The target is a DUF2949 domain-containing protein from Cyanophyceae.

Target sequence: MTTQARLIEYLEQDMGLSKHAIAMAVRQAGALPNLLPIALWQYGLITADQLNQILDWLEALQPSQSLI

Starting antibody Fv, with VH and VL each numbered sequentially: VH: EVKLLESGGGLVKPGGSLKLSCTASGILFQFRDYSWVRQIPEKRLEWVASIDVESNAYYPDSVAGRFTISRDNVRNILYLQMSSLRSEDTALYYCARGTLLAYWGQGTLVTVSS VL: DIVMTQAAFSNPVTLGTSASISCRSTKSLLLSNGTNSLYWYLQKPGQSPQLLIYQGTNRASGVPNRFSSSGSGTDFTLRISRVEAEDVGVYYCAQKLGSSRTFGGGTKLEIK

Predicted starting complex, target first:
Amino acid sequence: MTTQARLIEYLEQDMGLSKHAIAMAVRQAGALPNLLPIALWQYGLITADQLNQILDWLEALQPSQSLI
Amino acid sequence: EVKLLESGGGLVKPGGSLKLSCTASGILFQFRDYSWVRQIPEKRLEWVASIDVESNAYYPDSVAGRFTISRDNVRNILYLQMSSLRSEDTALYYCARGTLLAYWGQGTLVTVSS
Amino acid sequence: DIVMTQAAFSNPVTLGTSASISCRSTKSLLLSNGTNSLYWYLQKPGQSPQLLIYQGTNRASGVPNRFSSSGSGTDFTLRISRVEAEDVGVYYCAQKLGSSRTFGGGTKLEIK
């Protein structure tokens, strides 16, 4: 399962984002998992606090990876 | 990879002041929470400050009014301004990233002694 | 204030056997979404703390599945199966129910 697929599952199941909101952000972000949370924030679909929580989760999945 | 590096520790007399810095790698600095956590040698960890993405600051009662956390989102630097220092503030001070505290620096030692 | 309580030392264990480390909180850490706001950190000798377990039972990346956390509310246990020499260090539990955090006093894992 790709990192982006795991991220999408987390966004739906744990963060409670709608499938529609995620689909909008995926069209903008493409396949890069770090871009999806930023796109959600840019569209106003999540707050800056929610962005930080999503990035926390992504870092815990890949603790040695930069989230640039 | 995420790298956090603390600096600015040293020896200071009671009642004195010291400003700690933590440099952080990466371009997402402005979107992350940061914290300072201190450790008395070979003893417990104690949270001393946090700053959120909206720059709201939070402190325990033990340091409230004496410590100020701040951030420079352009240079990716986290600060801890400490004043009215006491001997019980002697500790290794770590900066840490995120609400999970998944990344920690190596710490900078602050010694408050007459 | 939420106090997190740990014994200072584990019972000494033989390499390859299991160890358990207890943590108690003065207030329930159970959130409305069914997870606990409980964290475990390991500090190996001479190193900074590192995240092992977040938000109740989730292992951080790179943490072997021989580490597991159980419990809910106020009583929690970190279990380490098949203890290895590299597991030596001090284990801290922690809570974050709001803007504040509290750490337990740490439990030193001892090997026979």

All structures and binding effects described here are inferred by computation, not observed in experiments.

## VH R97K

With VH R97K in place, the binder is predicted to match the starting design. Arg97, in CDR-H3, forms a salt bridge with target Glu59, and lysine preserves it while resting against the same residue. Either positive side chain seems to serve, and the start remains the working design.

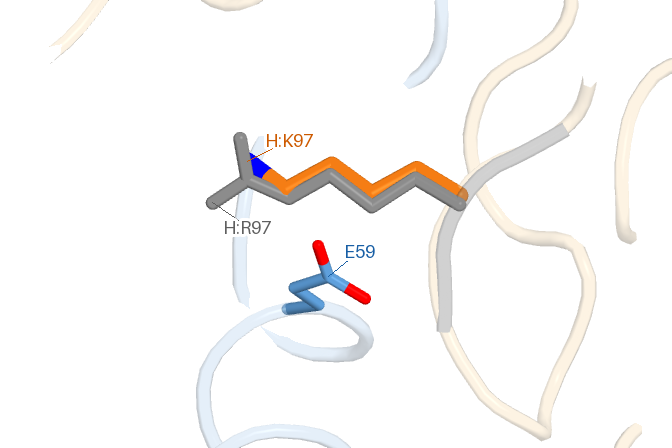
VH R97K beside target Glu59, with the old binder overlaid on the new pose, the old side chain gray, the new one orange and the target blue. Each close-up shows one of several predicted models, with close polar atoms joined by dashes; the text goes by what most predictions agree on, which may be fewer bonds.

## VH I27M

Against the working design, VH I27M gives equivalent predicted binding. Ile27, in CDR-H1, touches the target's terminal Ile68, whereas methionine finds no lasting partner, and VH Val53 loses contact with target Asn52. These contacts appear dispensable, and Ile27 stays.

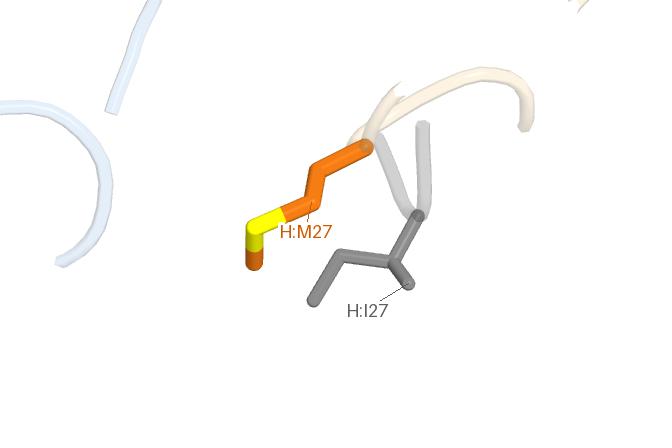
VH I27M, with the old binder overlaid on the new pose and no target residue near enough to draw.

## VH D33S

In the calculations, VH D33S appears to boost binding. Asp33, in CDR-H1, hydrogen-bonds to target Asn52, and serine keeps such a bond while adding one through its backbone. The pose shifts: VH Val53 moves from target Asn52 to Trp41, and VH Glu54 meets target Ala48. Shedding a negative charge opposite an acidic helix plausibly helps. This candidate becomes the working design.

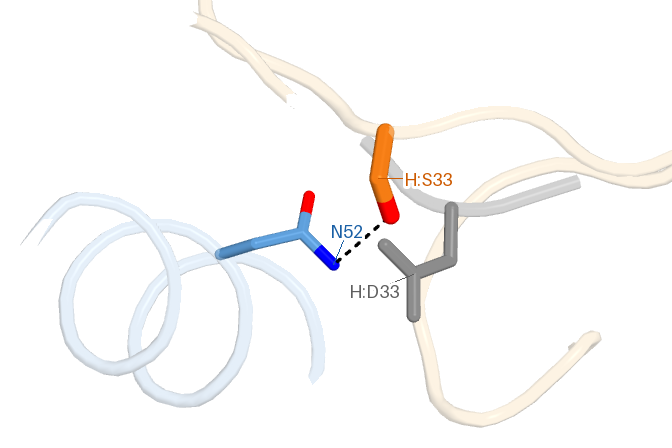
VH D33S beside target Asn52.

## VH R32L

Given VH R32L, the binder is predicted to bind far worse. Arg32, in CDR-H1, hydrogen-bonds to target Asn52, lies against Leu55 and Asp56, and forms salt bridges with Asp56 and Glu59. Leucine offers neither charge nor side-chain hydrogen bonds, which may explain why no reliable pose emerges. Arg32 is retained.

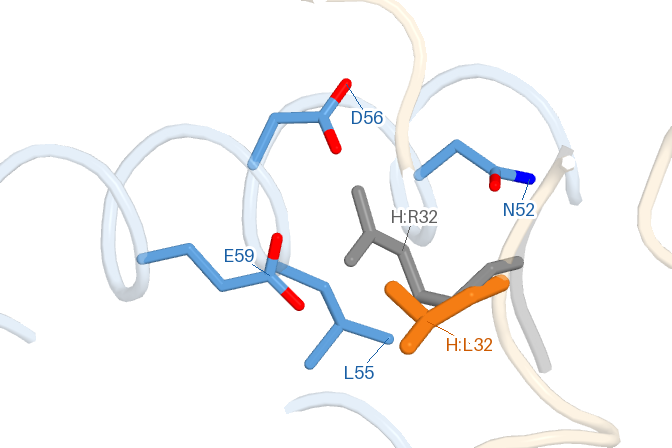
VH R32L with target Asn52, Leu55, Asp56 and Glu59.

## VH T99H

Carrying VH T99H, the binder is expected to bind less strongly. Thr99, in CDR-H3, hydrogen-bonds to target Asp56 through both backbone and side chain. Histidine keeps the backbone bond and gains a bond to target Asn52, but its ring merely touches Asp56, and VH Leu28 loses target Asn34. A small hydroxyl probably suits this carboxylate better, and threonine stays.

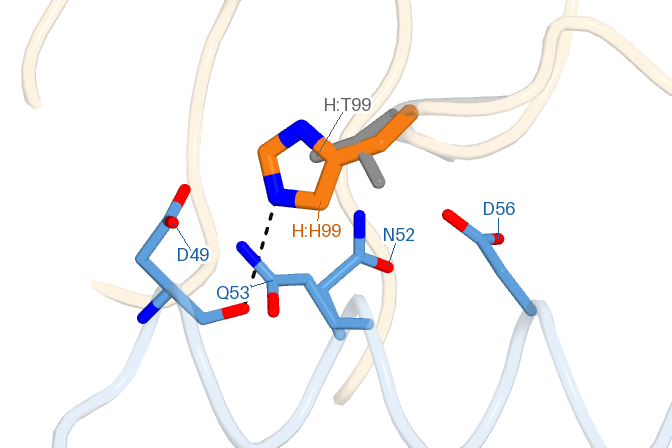
VH T99H with target Asp49, Asn52, Gln53 and Asp56.

## VL Q55E

In this model, VL Q55E appears to leave the binder worse at binding. Gln55, in CDR-L2, only grazes target Tyr10, and glutamate makes no stable contact. The pose shifts, separating VH Val53 from target Trp41. Added negative charge may be unwelcome near an acidic surface, and the substitution is dropped.

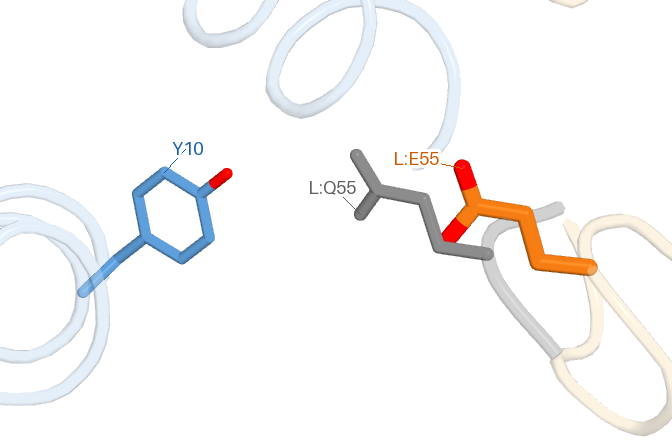
VL Q55E near target Tyr10.

## VH R97Y

With VH R97Y in place, the binder is predicted to fall far below the working design. Tyrosine cannot reproduce the salt bridge to target Glu59, and the complex can no longer be modelled with confidence. Since lysine is tolerated, the position seems to need a flexible, positive side chain. Arg97 remains.

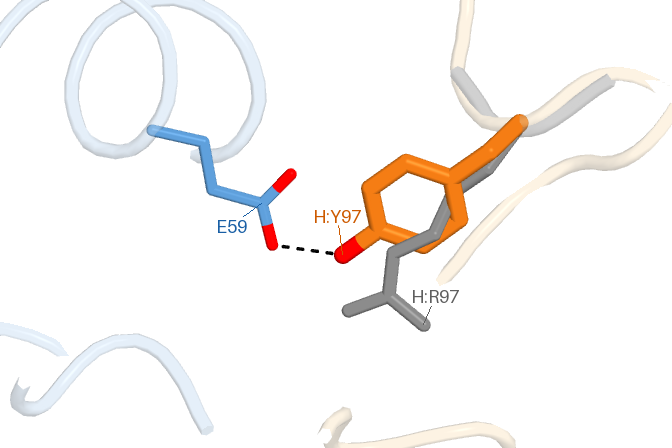
VH R97Y beside target Glu59.

## VL N33E

Relative to the working design, VL N33E gives weaker predicted binding. Asn33, in CDR-L1, sits at the edge of contact with target Asp14. Glutamate holds no contact, perhaps because like charges repel, and VH Arg32 loses its hydrogen bond to target Asn52. The substitution is not kept.

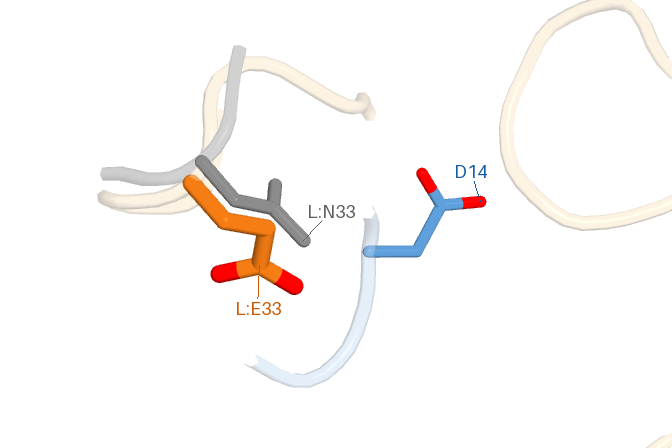
VL N33E near target Asp14.

## VH S33K, D52S and T99R

Together, VH S33K, D52S and T99R appear in the calculations to compromise binding severely. Ser33 and Thr99 hydrogen-bond to target Asn52 and Asp56 respectively, while Asp52, in CDR-H2, has no regular partner. The candidate yields no trustworthy pose, so extra positive charge is evidently not sufficient. No single substitution can be blamed, and none is kept.

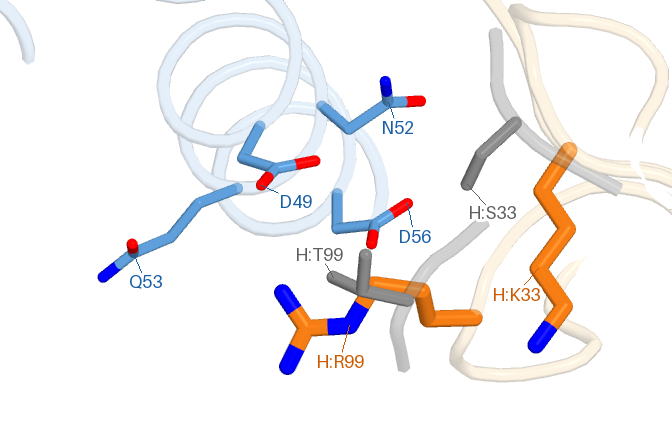
VH T99R and S33K with target Asp49, Asn52, Gln53 and Asp56.

## VH R32W, S33E and T99S

Given VH R32W, S33E and T99S, the binder is predicted to bind much worse. All three original residues hydrogen-bond to target Asn52 or Asp56, and without them the placement becomes uncertain. Losing the Arg32 salt bridges could suffice, as R32L suggests, but the effects cannot be separated. The working design stands.

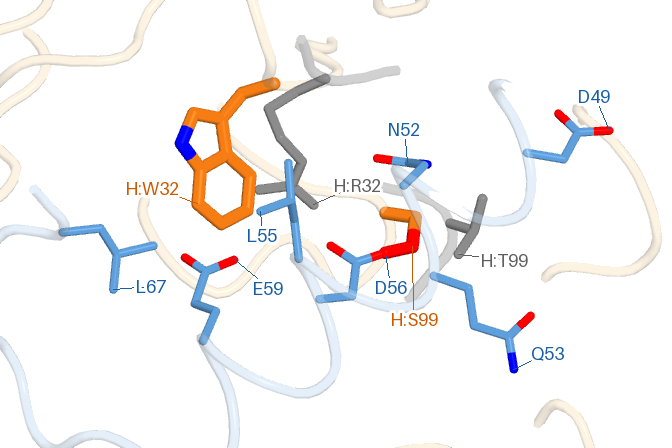
VH R32W and T99S with target Asn52, Leu55, Asp56 and Glu59.

## VH I27Q, VH L100Y and VL Y54V

Carrying VH I27Q, VH L100Y and VL Y54V, the binder is expected to bind more strongly. VH Gln27 replaces a faint contact with target Asn34 by a hydrogen bond to the Ile68 backbone. In CDR-H3, Tyr100 lacks leucine's backbone bond to target Asp56 but spans Asp56 and Ala60. At VL framework position 54, valine trades tyrosine's contacts with target Trp57 and Ala60 for Leu61, which VL Asn58 also reaches.

The larger and smaller side chains may complement each other around Ala60, although no substitution can be credited alone. All three enter the working design.

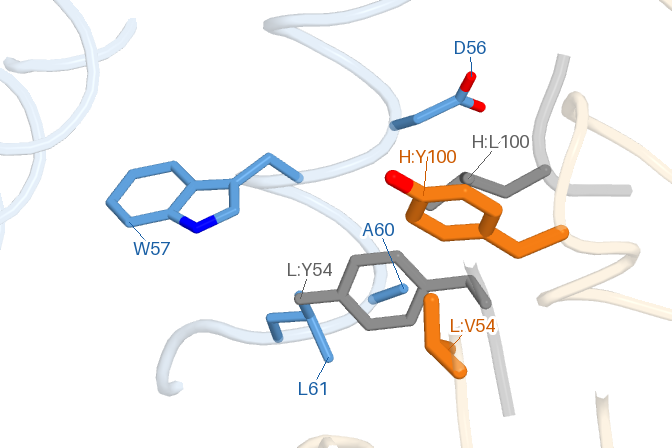
VH L100Y and VL Y54V with target Asp56, Trp57, Ala60 and Leu61.

## VH V53S

In this model, VH V53S appears to leave the binder better at binding. Val53, in CDR-H2, now rests against target Ala48 and Asn52, whereas serine only brushes Ala48, and VL Asn58 loses target Leu61. These losses do not explain the gain, though a small polar residue may sit more comfortably here. Ser53 is carried forward.

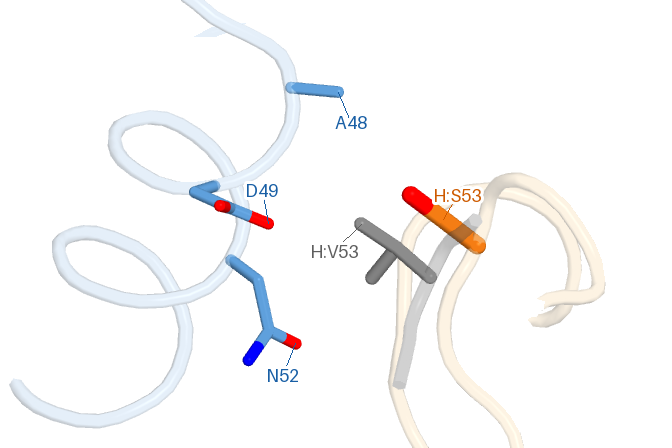
VH V53S with target Ala48, Asp49 and Asn52.

## VH S33K

With VH S33K alone, the binder is predicted to match the working design. Ser33 now bonds to target Asn52 only through its backbone, and lysine preserves this while lying along Asn52. VH Glu54 also ceases to crowd target Asp49, without net benefit. Lysine is thus tolerated in this background, consistent with a position that mainly disfavors negative charge. Serine stays.

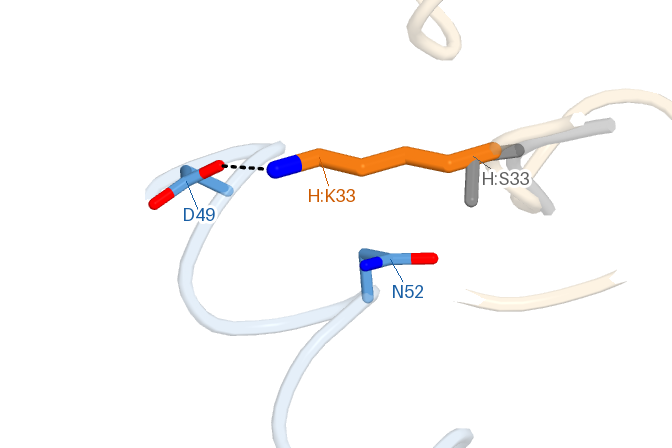
VH S33K with target Asp49 and Asn52.

## VL S61Y

Against the working design, VL S61Y gives equivalent predicted binding. Ser61, in CDR-L2, hydrogen-bonds to the backbone of target Ala60 and Gln62. Tyrosine keeps the backbone-to-backbone bond with Ala60 but exchanges the Gln62 bond for packing along Leu61, Gln62 and Pro63. The trade seems even, and serine is retained.

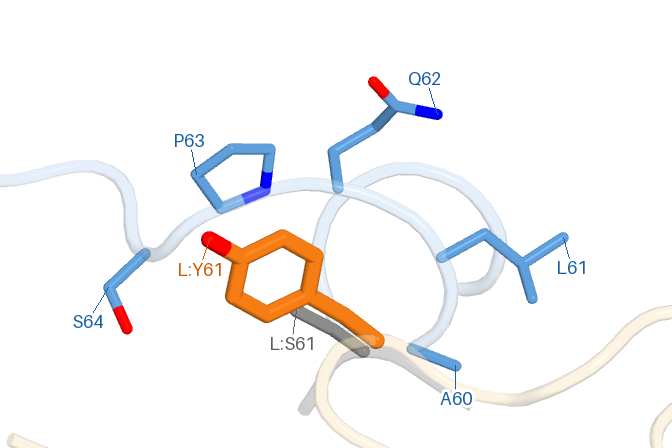
VL S61Y with target Ala60, Leu61, Gln62, Pro63 and Ser64.

## VL T35S

In the calculations, VL T35S appears neutral for binding. Neither residue at this CDR-L1 position makes lasting contact with the target. VH Asp52 and Glu54 no longer sit close to target Asp49, but easing that repulsion brings no evident gain. Thr35 stays.

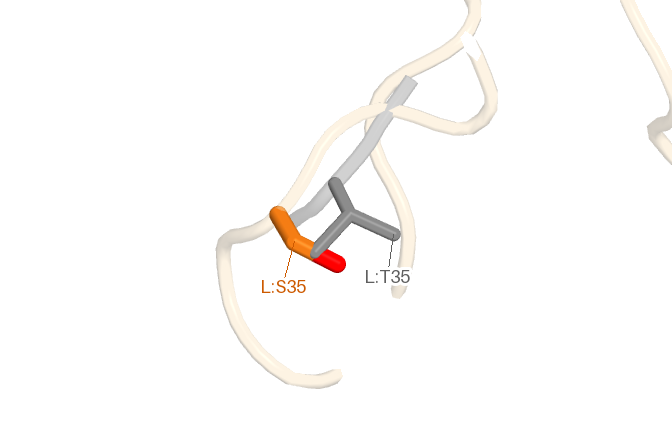
VL T35S, with no target residue near enough to draw.

## VH Y103E

Given VH Y103E, the binder is predicted to bind worse. Tyr103, in CDR-H3, lies against target Glu59, so glutamate puts like charges side by side. VH Ala102 gains contact with target Glu59 and Ala60, but VH Arg32 loses its hydrogen bonds to Asn52 and its packing with Asp56. Repulsion plausibly disturbs this network, and tyrosine is kept.

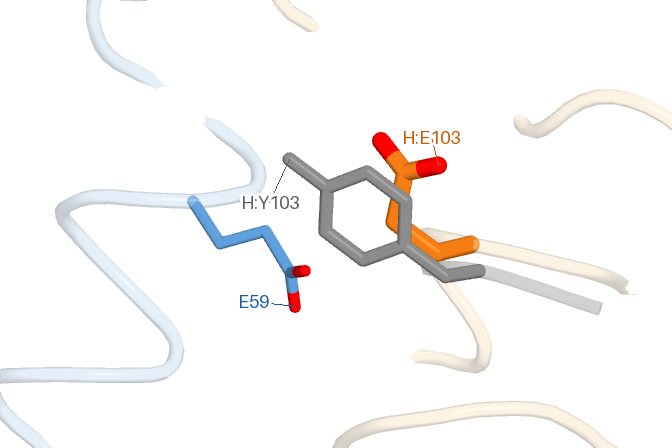
VH Y103E beside target Glu59.

## VH T99Y

Carrying VH T99Y, the binder is expected to bind less strongly. Thr99 now hydrogen-bonds to target Asn52 as well as Asp56. Tyrosine spreads over target Asp49, Asn52, Gln53 and Asp56 but keeps only the backbone bond to Asp56.

VH Glu54 gains a hydrogen bond to target Trp41, and VH Tyr100 bonds to Asp56 and touches Trp57. However, VH Arg32 loses its bonds to Asn52, and VH Leu28 leaves target Leu55. As with histidine, a ring seems a poor exchange for the compact hydroxyl, so Thr99 stays.

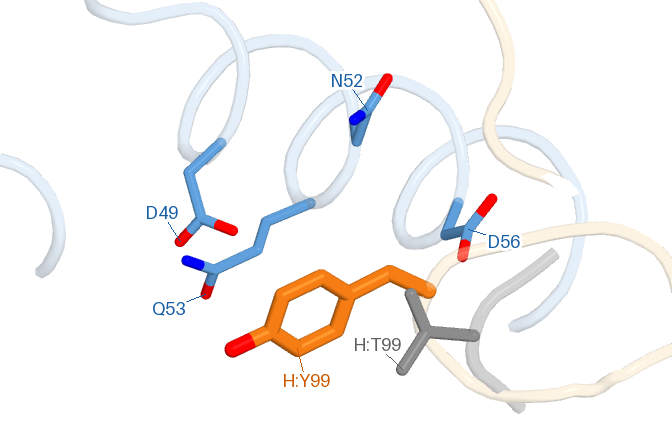
VH T99Y with target Asp49, Asn52, Gln53 and Asp56.

## The resulting design

The best design carries VH I27Q, D33S, V53S and L100Y with VL Y54V. It is predicted to bind far better than the start, with moderate confidence in its interface, where the Gln27 bond to target Ile68 no longer appears.

Final sequence: VH: EVKLLESGGGLVKPGGSLKLSCTASGQLFQFRSYSWVRQIPEKRLEWVASIDSESNAYYPDSVAGRFTISRDNVRNILYLQMSSLRSEDTALYYCARGTYLAYWGQGTLVTVSS VL: DIVMTQAAFSNPVTLGTSASISCRSTKSLLLSNGTNSLYWYLQKPGQSPQLLIVQGTNRASGVPNRFSSSGSGTDFTLRISRVEAEDVGVYYCAQKLGSSRTFGGGTKLEIK

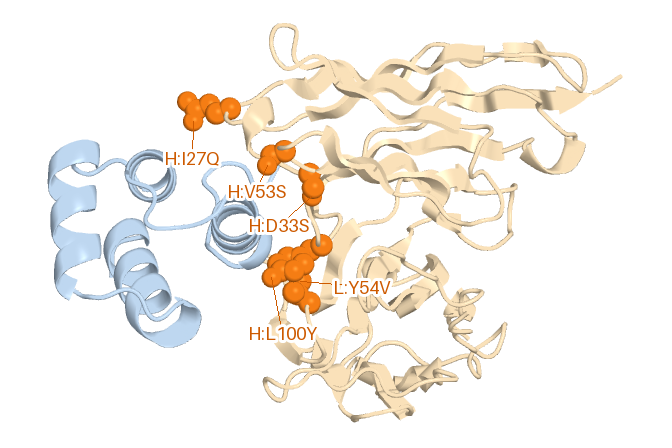
The final complex, with the target pale blue, the binder pale orange and side chains that differ from the start as orange spheres.

## What the target wants

The predictions favor a binder centered on the helical target residues Asn52, Asp56 and Glu59. They favor arginine at VH 32 to engage all three, arginine or lysine at VH 97 opposite Glu59, and threonine at VH 99 for compact hydrogen bonding. VH 33 bonds to Asn52 through its backbone and accepts serine or lysine, while serine is preferred to valine at VH 53.

Around this core, hydrophobic VH Leu28 and Phe31 cover target Ile38, Trp41, Leu51 and Leu55, although neither is varied. VH Tyr103 lies against Glu59, and VH Tyr100 and VL Val54, supported only as part of a combination, meet Ala60 and Leu61. VL 61 holds the Ala60 backbone with either serine or tyrosine.

The predictions disfavor losing the positive charge at VH 32 or 97, placing a ring at VH 99, and putting acidic residues at VH 33, VH 103, VL 33 or VL 55. Broader contact is not favored when it costs the hydrogen bonds to target Asn52 and Asp56.